Fitting a nanobody to a bacterial DUF1456 protein

A phenylalanine sits near the end of this target's chain, followed by two tyrosines where a helix gives way to a loop. The target is a bacterial DUF1456 domain-containing protein, and the binder is a nanobody. All structures and outcomes here come from a structural model, so they are plausible predictions that no experiment has checked.

Target sequence: MKTNDILYKTSKALGLSEAEILEAYTLEGYEMDPKHLEALLKKRVDKDFVLCSYEELGMFLDGLVTLKRGPSPKKPGDDEAVELTNNLILKKLRIALELKEPETEIIFGLGDVTLSKQELKSLFRKEGHKNFKTCSDELLIAFLDGLDEFYYTGEEV

Starting nanobody: QVQLVESGGGLVQAGGSLRLSCAVSGRTVSFYNIGWFRQAPGKEREFVATIRYKDGRTLYADSVKGRFTISRDTAKNMVFLQMNSLKIEDTALYYCAVLVPAEDANGRKISFELYWGQGTQVTVSS

Predicted starting complex, target first:
Amino acid sequence: MKTNDILYKTSKALGLSEAEILEAYTLEGYEMDPKHLEALLKKRVDKDFVLCSYEELGMFLDGLVTLKRGPSPKKPGDDEAVELTNNLILKKLRIALELKEPETEIIFGLGDVTLSKQELKSLFRKEGHKNFKTCSDELLIAFLDGLDEFYYTGEEV
Amino acid sequence: QVQLVESGGGLVQAGGSLRLSCAVSGRTVSFYNIGWFRQAPGKEREFVATIRYKDGRTLYADSVKGRFTISRDTAKNMVFLQMNSLKIEDTALYYCAVLVPAEDANGRKISFELYWGQGTQVTVSS
């Protein structure tokens, strides 16, 4: 559910078509089934809903990095935690979108969150650092909502 | 190319007011998100305020809440920062910044550009 929400919100915020999402998986050497992807993007209450694994979410994020930045021998966070935490998700998104501190502050602000420069730096420190700040689910969602507002083109239904 | 020109800075006594303006020109920016930043001597640049394009909702750094008001005139591509009850600590170079959606070489909308003005100096004296 959380993983499905992150996949959906990221894709929506960036205006990615299903074809572009599939391309991200292909860039990671994974042939994602289009029917399976459709199921991953459904709401929890939908009878065709399928839970997105952390592995599937991670491959999407790494594929997004490759799609934007080109191939690299080292993926964001490969030398850090073994599990896909909210901090690692945020790090992969920052690298994929080439966000520096001012851009990231603006995006969080668009999601109704004000972070000090120190708090922002703490979110991107390696886990185990003295001043490491855990990224909550609420904080990650605020970032994704900020991205959705940022990429809004001015057209509404 | 987007260009940003700040104006309205100056010398003011503590407790006074100033109104900063940011004129945005170049390609169409009527839906873009605009923020104010500031940098005091010897300090890192810090966020001040932003106005959300979608609904005009404003967000402020805690240090300026209740004293500063961001607003916009989208028809003239202008953004304003009304600064009231100014403190010595508000002395800084004030920048506007515009974060603009962009397309990559393949036409994908997963890119952005950040544009900065040259800044306008605000000096608050006792």

Numbering runs sequentially along each chain, without an antibody scheme. Each candidate edits the current lead, initially the starting nanobody, and is compared with it.

What does p.Arg108Tyr do in CDR3, where the arginine forms salt bridges with target Glu20 and Glu23 and rests on Leu67? Predicted affinity is lower, and the edit is dropped. The candidate has no reliable pose, but losing a positive charge beside acidic residues is a likely cost.

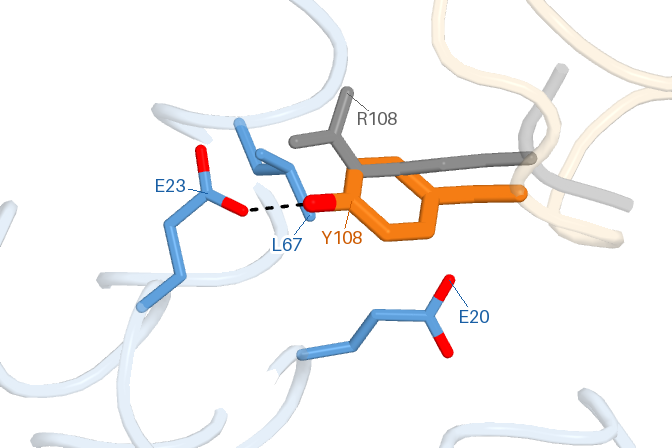
The p.Arg108Tyr edit near target Glu20, Glu23 and Leu67, with the old side chain gray, the new one orange and target residues blue. Here and below, any dashes link polar atoms that lie close in one sampled model; the discussion ignores those that don't recur across predictions.

How does p.Arg57Trp/p.Pro101Tyr fare? Arg57 in CDR2 pairs with target Asp112, while Pro101 in CDR3 lies against target Phe150 and Tyr151. The result is a large predicted loss. The binding position becomes uncertain, and either the missing charge or a reshaped loop could be responsible.

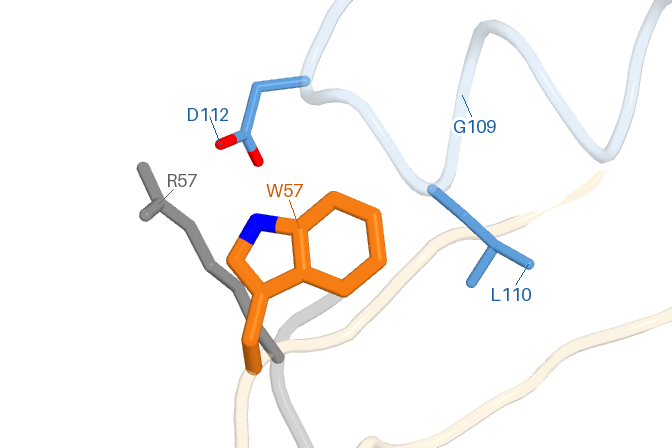
The p.Arg57Trp edit near target Gly109, Leu110 and Asp112.

What happens with p.Leu114Met, at a CDR3 residue touching target Glu103? This candidate is predicted to bind more tightly and becomes the current lead. Methionine reaches target Pro102 and Ile106 as well, probably because its flexible chain follows the helix surface better. Binder Asn33 also gains a hydrogen bond to the target's Phe150 backbone.

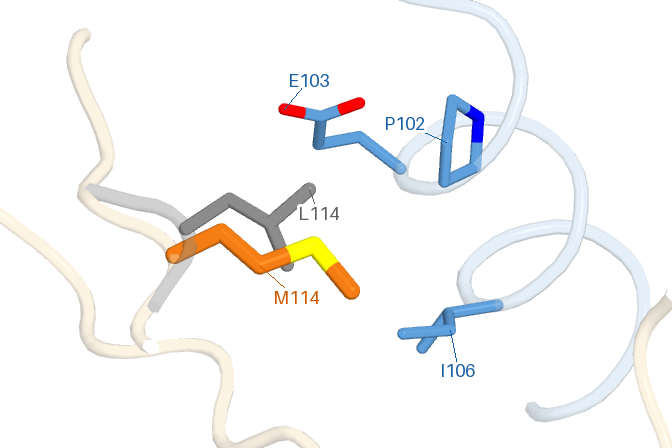
The p.Leu114Met edit with target Pro102, Glu103 and Ile106.

Where does p.Arg108Asn/p.Phe112Asp/p.Met114His take CDR3? Arg108 pairs with target Glu20 and Glu23, Phe112 contacts target Glu98, Leu99, Glu103 and Phe150, and Met114 covers the Pro102 patch. Predicted affinity is much lower, with no dependable pose. Aspartate among glutamates may be repelled, though the edits cannot be separated.

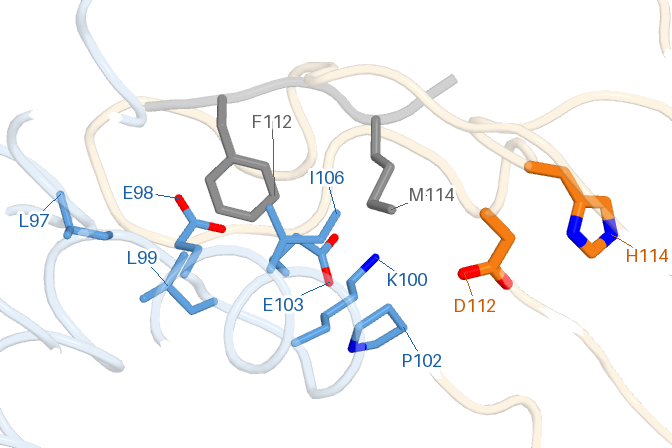
The p.Phe112Asp/p.Met114His edits, laid onto the earlier pose, near target Glu98, Leu99, Pro102 and Glu103.

What about p.Leu99Arg/p.Lys109Leu, also in CDR3? Binder Leu99 sits against target Glu103, Ile106 and Phe150, and Lys109 against target Tyr151. The candidate is predicted to bind far more weakly and cannot be placed with confidence. A long, charged arginine may fit poorly in the leucine's mostly nonpolar space.

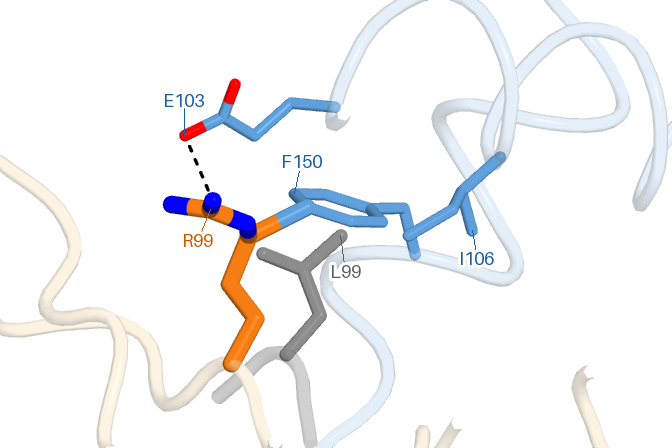
The p.Leu99Arg edit near target Glu103, Ile106 and Phe150.

How does p.Phe31Glu affect CDR1, where the ring touches target Gly154 and Glu155? Predicted affinity is essentially unchanged, so the lead stays. Glutamate makes no lasting contact, and nearby polar interactions are both gained and lost. The ring apparently contributes little.

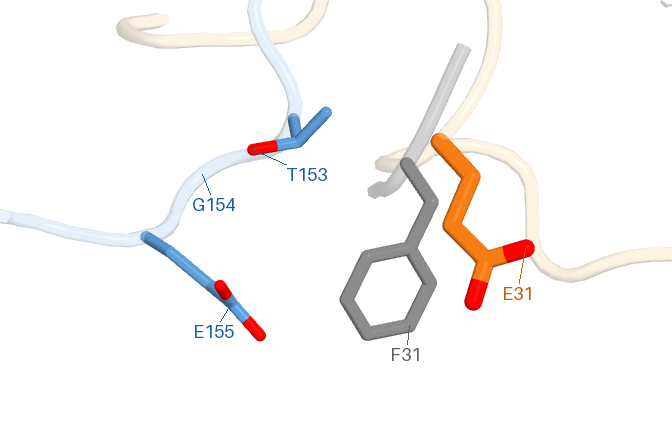
The p.Phe31Glu edit near target Thr153, Gly154 and Glu155.

What follows from p.Asn33Phe/p.Lys54Phe? Asn33 in CDR1 touches target Leu110 and hydrogen-bonds to Phe150, while Lys54 in CDR2 contacts target Glu149 and Tyr152. This is a predicted gain, and both edits carry forward. Phe33 lies on target Leu110 and Phe150, and Phe54 spans target Tyr152 to Gly154. The pose shifts, with binder Arg52 and Arg57 now pairing with target Glu149. Either the nonpolar packing or these salt bridges could contribute.

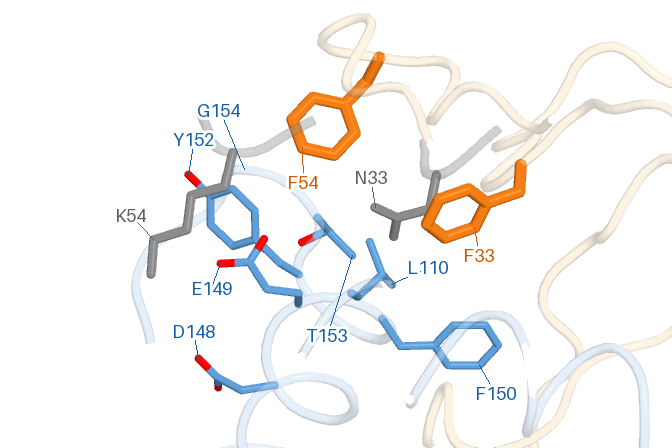
The p.Asn33Phe/p.Lys54Phe edits with target Leu110, Glu149, Phe150 and Tyr152.

How does p.Ile110Lys play out at a CDR3 residue leaning on target Lys68? Predicted affinity is higher, making this the current lead. The new lysine touches target Leu14 and Tyr151, and its backbone hydrogen-bonds to Lys68. With no salt bridge formed, the benefit may come from its reach or a resettled loop.

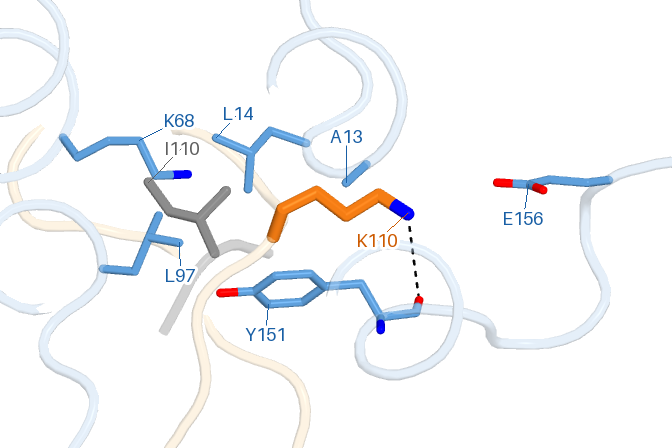
The p.Ile110Lys edit with target Leu14, Lys68 and Tyr151.

What comes of p.Leu59Arg/p.Ser111Gly/p.Phe112Ser? Leu59 in CDR2 rests on target Ile106 and Gly109, Ser111 grazes target Tyr151, and Phe112 meets target Leu99, Glu103 and Phe150. The predicted loss is large. In a shifted pose, Arg59 pairs with target Asp112, Gly111 hydrogen-bonds to target Leu97 and Tyr151, and Ser112 to target Glu103. These polar contacts apparently cannot replace the hydrophobic side chains removed.

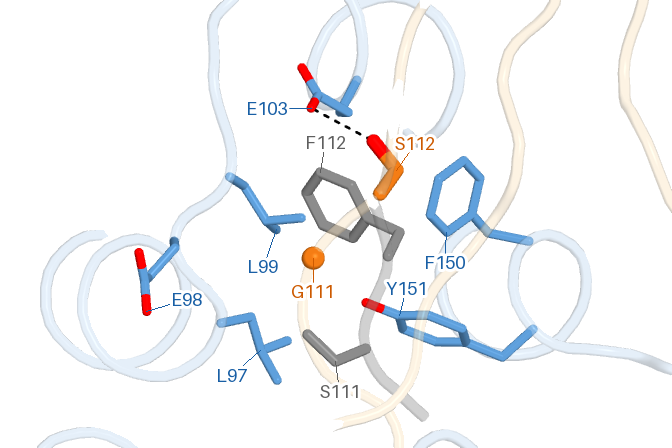
The p.Ser111Gly/p.Phe112Ser edits with target Leu97, Glu103, Phe150 and Tyr151.

What is the effect of p.Arg108Asn/p.Lys109Trp? Arg108 still bridges to target Glu20 and Glu23, and the Lys109 backbone hydrogen-bonds to target Lys68. The candidate is predicted to bind more weakly. Asn108 finds no steady partner and Trp109 only brushes target Tyr151. Lost salt bridges are a plausible cause, consistent with the tyrosine result at 108.

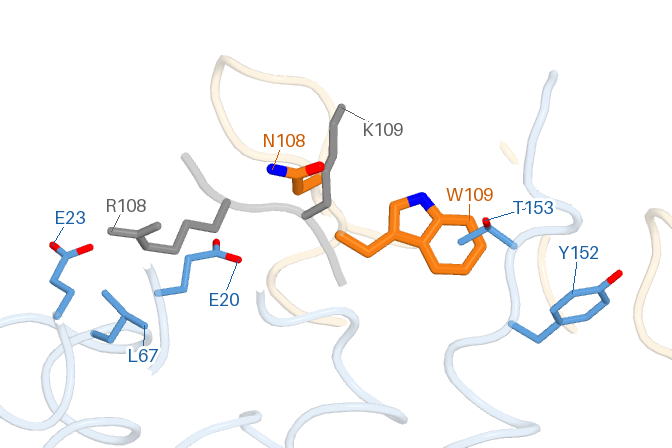
The p.Arg108Asn/p.Lys109Trp edits near target Glu20, Glu23, Leu67 and Tyr152.

How does p.Phe33Leu/p.Arg52Trp/p.Leu99Pro turn out? Phe33 covers target Leu110 and Phe150, Arg52 in CDR2 pairs with target Glu149, and Leu99 touches target Glu103 and Phe150. Predicted affinity falls steeply, and no trustworthy pose emerges. The smaller side chain, missing charge and constrained backbone are all possible causes.

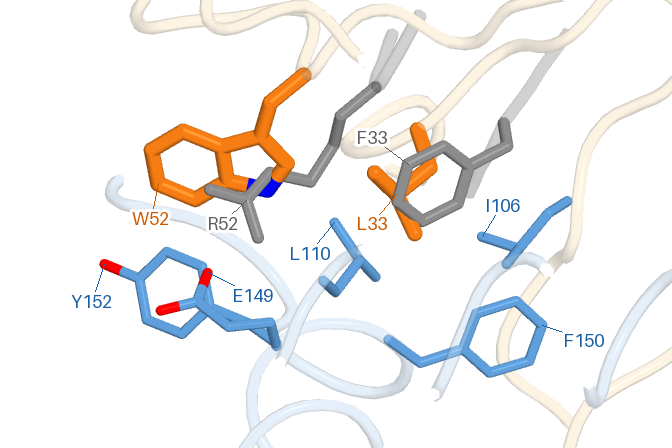
The p.Phe33Leu/p.Arg52Trp edits near target Leu110, Glu149, Phe150 and Tyr152.

What does p.Tyr32His/p.Phe33Trp/p.Phe112Leu bring? Tyr32 in CDR1 touches target Tyr151 and Thr153, while Phe33 and Phe112 both meet target Phe150. Predicted affinity is higher, and all three edits join the current lead. His32 hydrogen-bonds to the target backbone at Phe150 and Tyr152. Trp33 keeps the earlier packing and also hydrogen-bonds to the Phe150 backbone, while Leu112 rests on target Phe150 and Tyr151. Rings that also donate hydrogen bonds seem suited to this helix end, though no edit is tested alone.

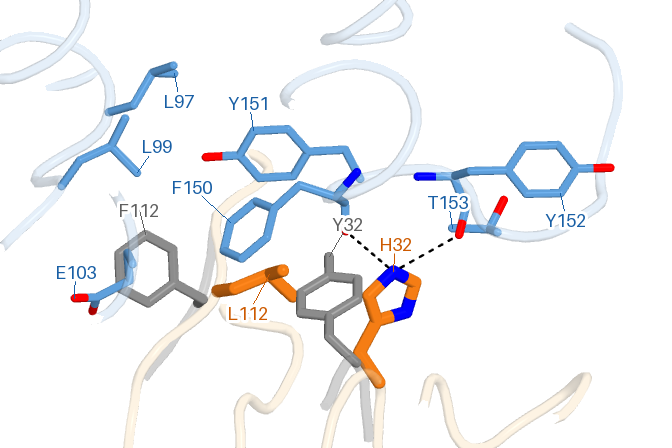
The p.Tyr32His/p.Phe112Leu edits with target Phe150, Tyr151, Tyr152 and Thr153.

Where does p.Phe54His/p.Leu59Lys/p.Leu99Tyr leave things? Phe54 spans target Tyr152 to Gly154, Leu59 covers target Ile106, Gly109 and Leu110, and Leu99 touches target Phe150. The candidate is predicted to bind much more weakly. His54 loses target Gly154, Lys59 trades target Ile106 for a salt bridge to Asp112, and Tyr99 adds target Glu103 and Ile106. The contacts alone do not explain so large a drop.

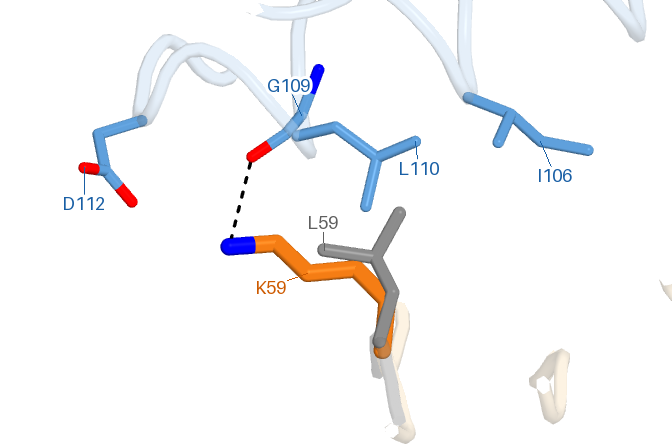
The p.Leu59Lys edit with target Ile106, Gly109, Leu110 and Asp112.

What does p.Leu99Pro do by itself, replacing the leucine against target Phe150? It brings a large predicted loss. Proline still touches Phe150, but the pose shifts, and binder Trp33 and Arg52 lose hydrogen bonds to the target backbone. Together with the arginine and tyrosine candidates, this suggests that leucine's shape helps position the surrounding loops.

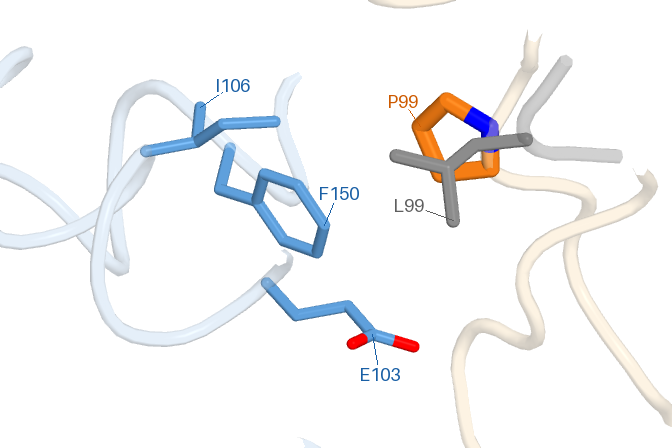
The p.Leu99Pro edit near target Glu103, Ile106 and Phe150.

How does p.Trp33Thr/p.Arg57Met/p.Leu59Tyr compare? Trp33 engages target Leu110 and Phe150, Arg57 pairs with target Glu149, and Leu59 covers the Ile106 patch. Predicted affinity is far lower. The binder shifts, leaving Thr33 on target Ile106, Met57 without a stable partner and Tyr59 on target Gly109 and Asp112. Losing the ring and the salt bridge together probably loosens the hold on the helix end.

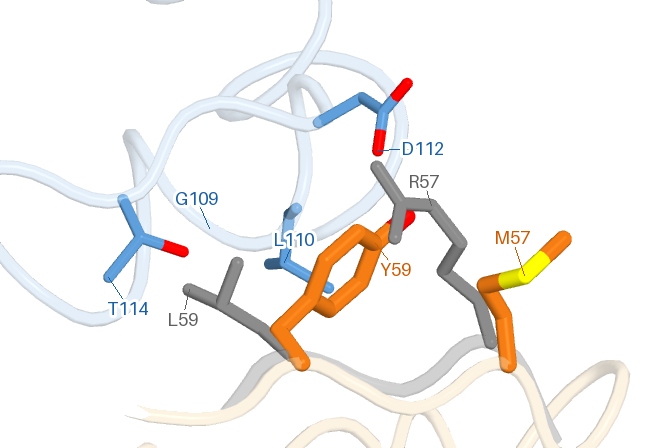
The p.Arg57Met/p.Leu59Tyr edits near target Gly109, Leu110 and Asp112, with the old binder laid onto the new pose.

What happens with p.Leu59Phe/p.Ser111Tyr, where the leucine covers target Ile106, Gly109 and Leu110 and the serine skims target Tyr151? The candidate is predicted to bind more weakly. Tyr111 reaches target Glu98, while Phe59 keeps target Gly109 and Leu110 but loses Ile106. Every replacement at 59 gives up that contact, hinting that leucine fits best, although each comes with other edits.

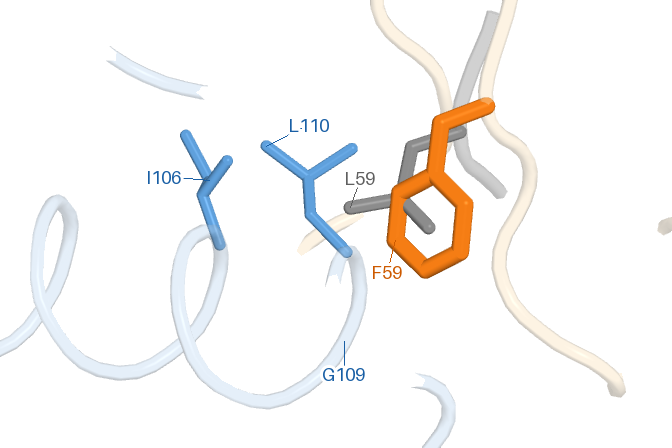
The p.Leu59Phe edit with target Ile106, Gly109 and Leu110.

And what of p.His32Ile/p.Leu112Phe? His32 hydrogen-bonds to the target backbone at Phe150 and Tyr152, and Leu112 lies against target Phe150 and Tyr151. The predicted loss is large. Phe112 keeps the same partners, whereas Ile32 only touches target Thr153. The missing hydrogen bonds are the likelier cause, since earlier leads tolerate Phe112.

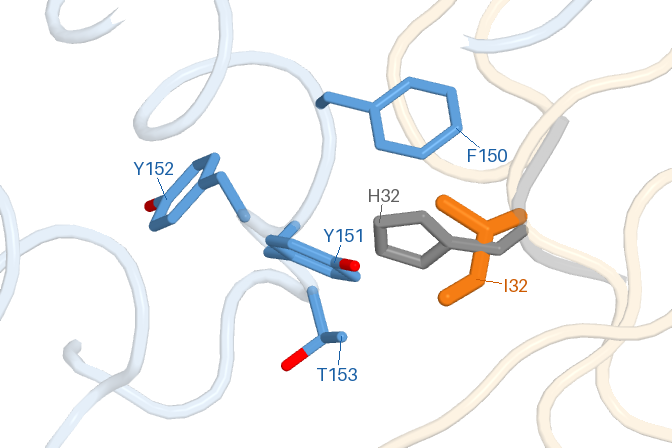
The p.His32Ile edit with target Phe150, Tyr151, Tyr152 and Thr153.

The best design overall is the current lead, carrying p.Tyr32His/p.Asn33Trp/p.Lys54Phe/p.Ile110Lys/p.Phe112Leu/p.Leu114Met. It is predicted to bind far more tightly than the starting nanobody, with a confidently modelled interface.

Final sequence: QVQLVESGGGLVQAGGSLRLSCAVSGRTVSFHWIGWFRQAPGKEREFVATIRYFDGRTLYADSVKGRFTISRDTAKNMVFLQMNSLKIEDTALYYCAVLVPAEDANGRKKSLEMYWGQGTQVTVSS

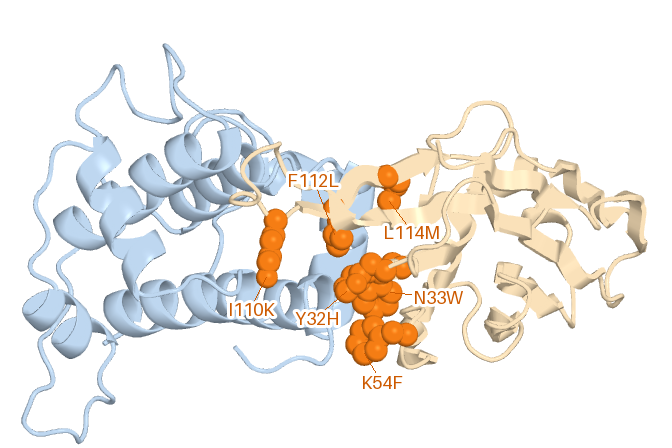
The final complex, with the target pale blue, the binder pale orange and side chains that differ from the start as orange spheres.

The predictions favor surrounding target Phe150 with hydrophobic side chains at binder positions 33, 99 and 112, and meeting the nearby backbone with hydrogen-bond donors such as His32 and Trp33. Binder Phe54 covers the adjoining loop. Along the target helix from Pro102 to Leu110, they favor binder Met114 and Leu59, supported by framework Phe37, Phe47 and Trp116. Arginines suit the acidic spots, with binder Arg52 and Arg57 facing target Glu149 and Arg108 facing target Glu23. Lys110 is favored too, though it has no clear contact in the final model.

The predictions argue against proline at binder position 99 and against removing the charge at 108. Less directly, because those edits come in groups, they discourage other replacements of Leu99, small polar residues at 112, charged or aromatic residues at 59, and giving up the rings at 32 and 33.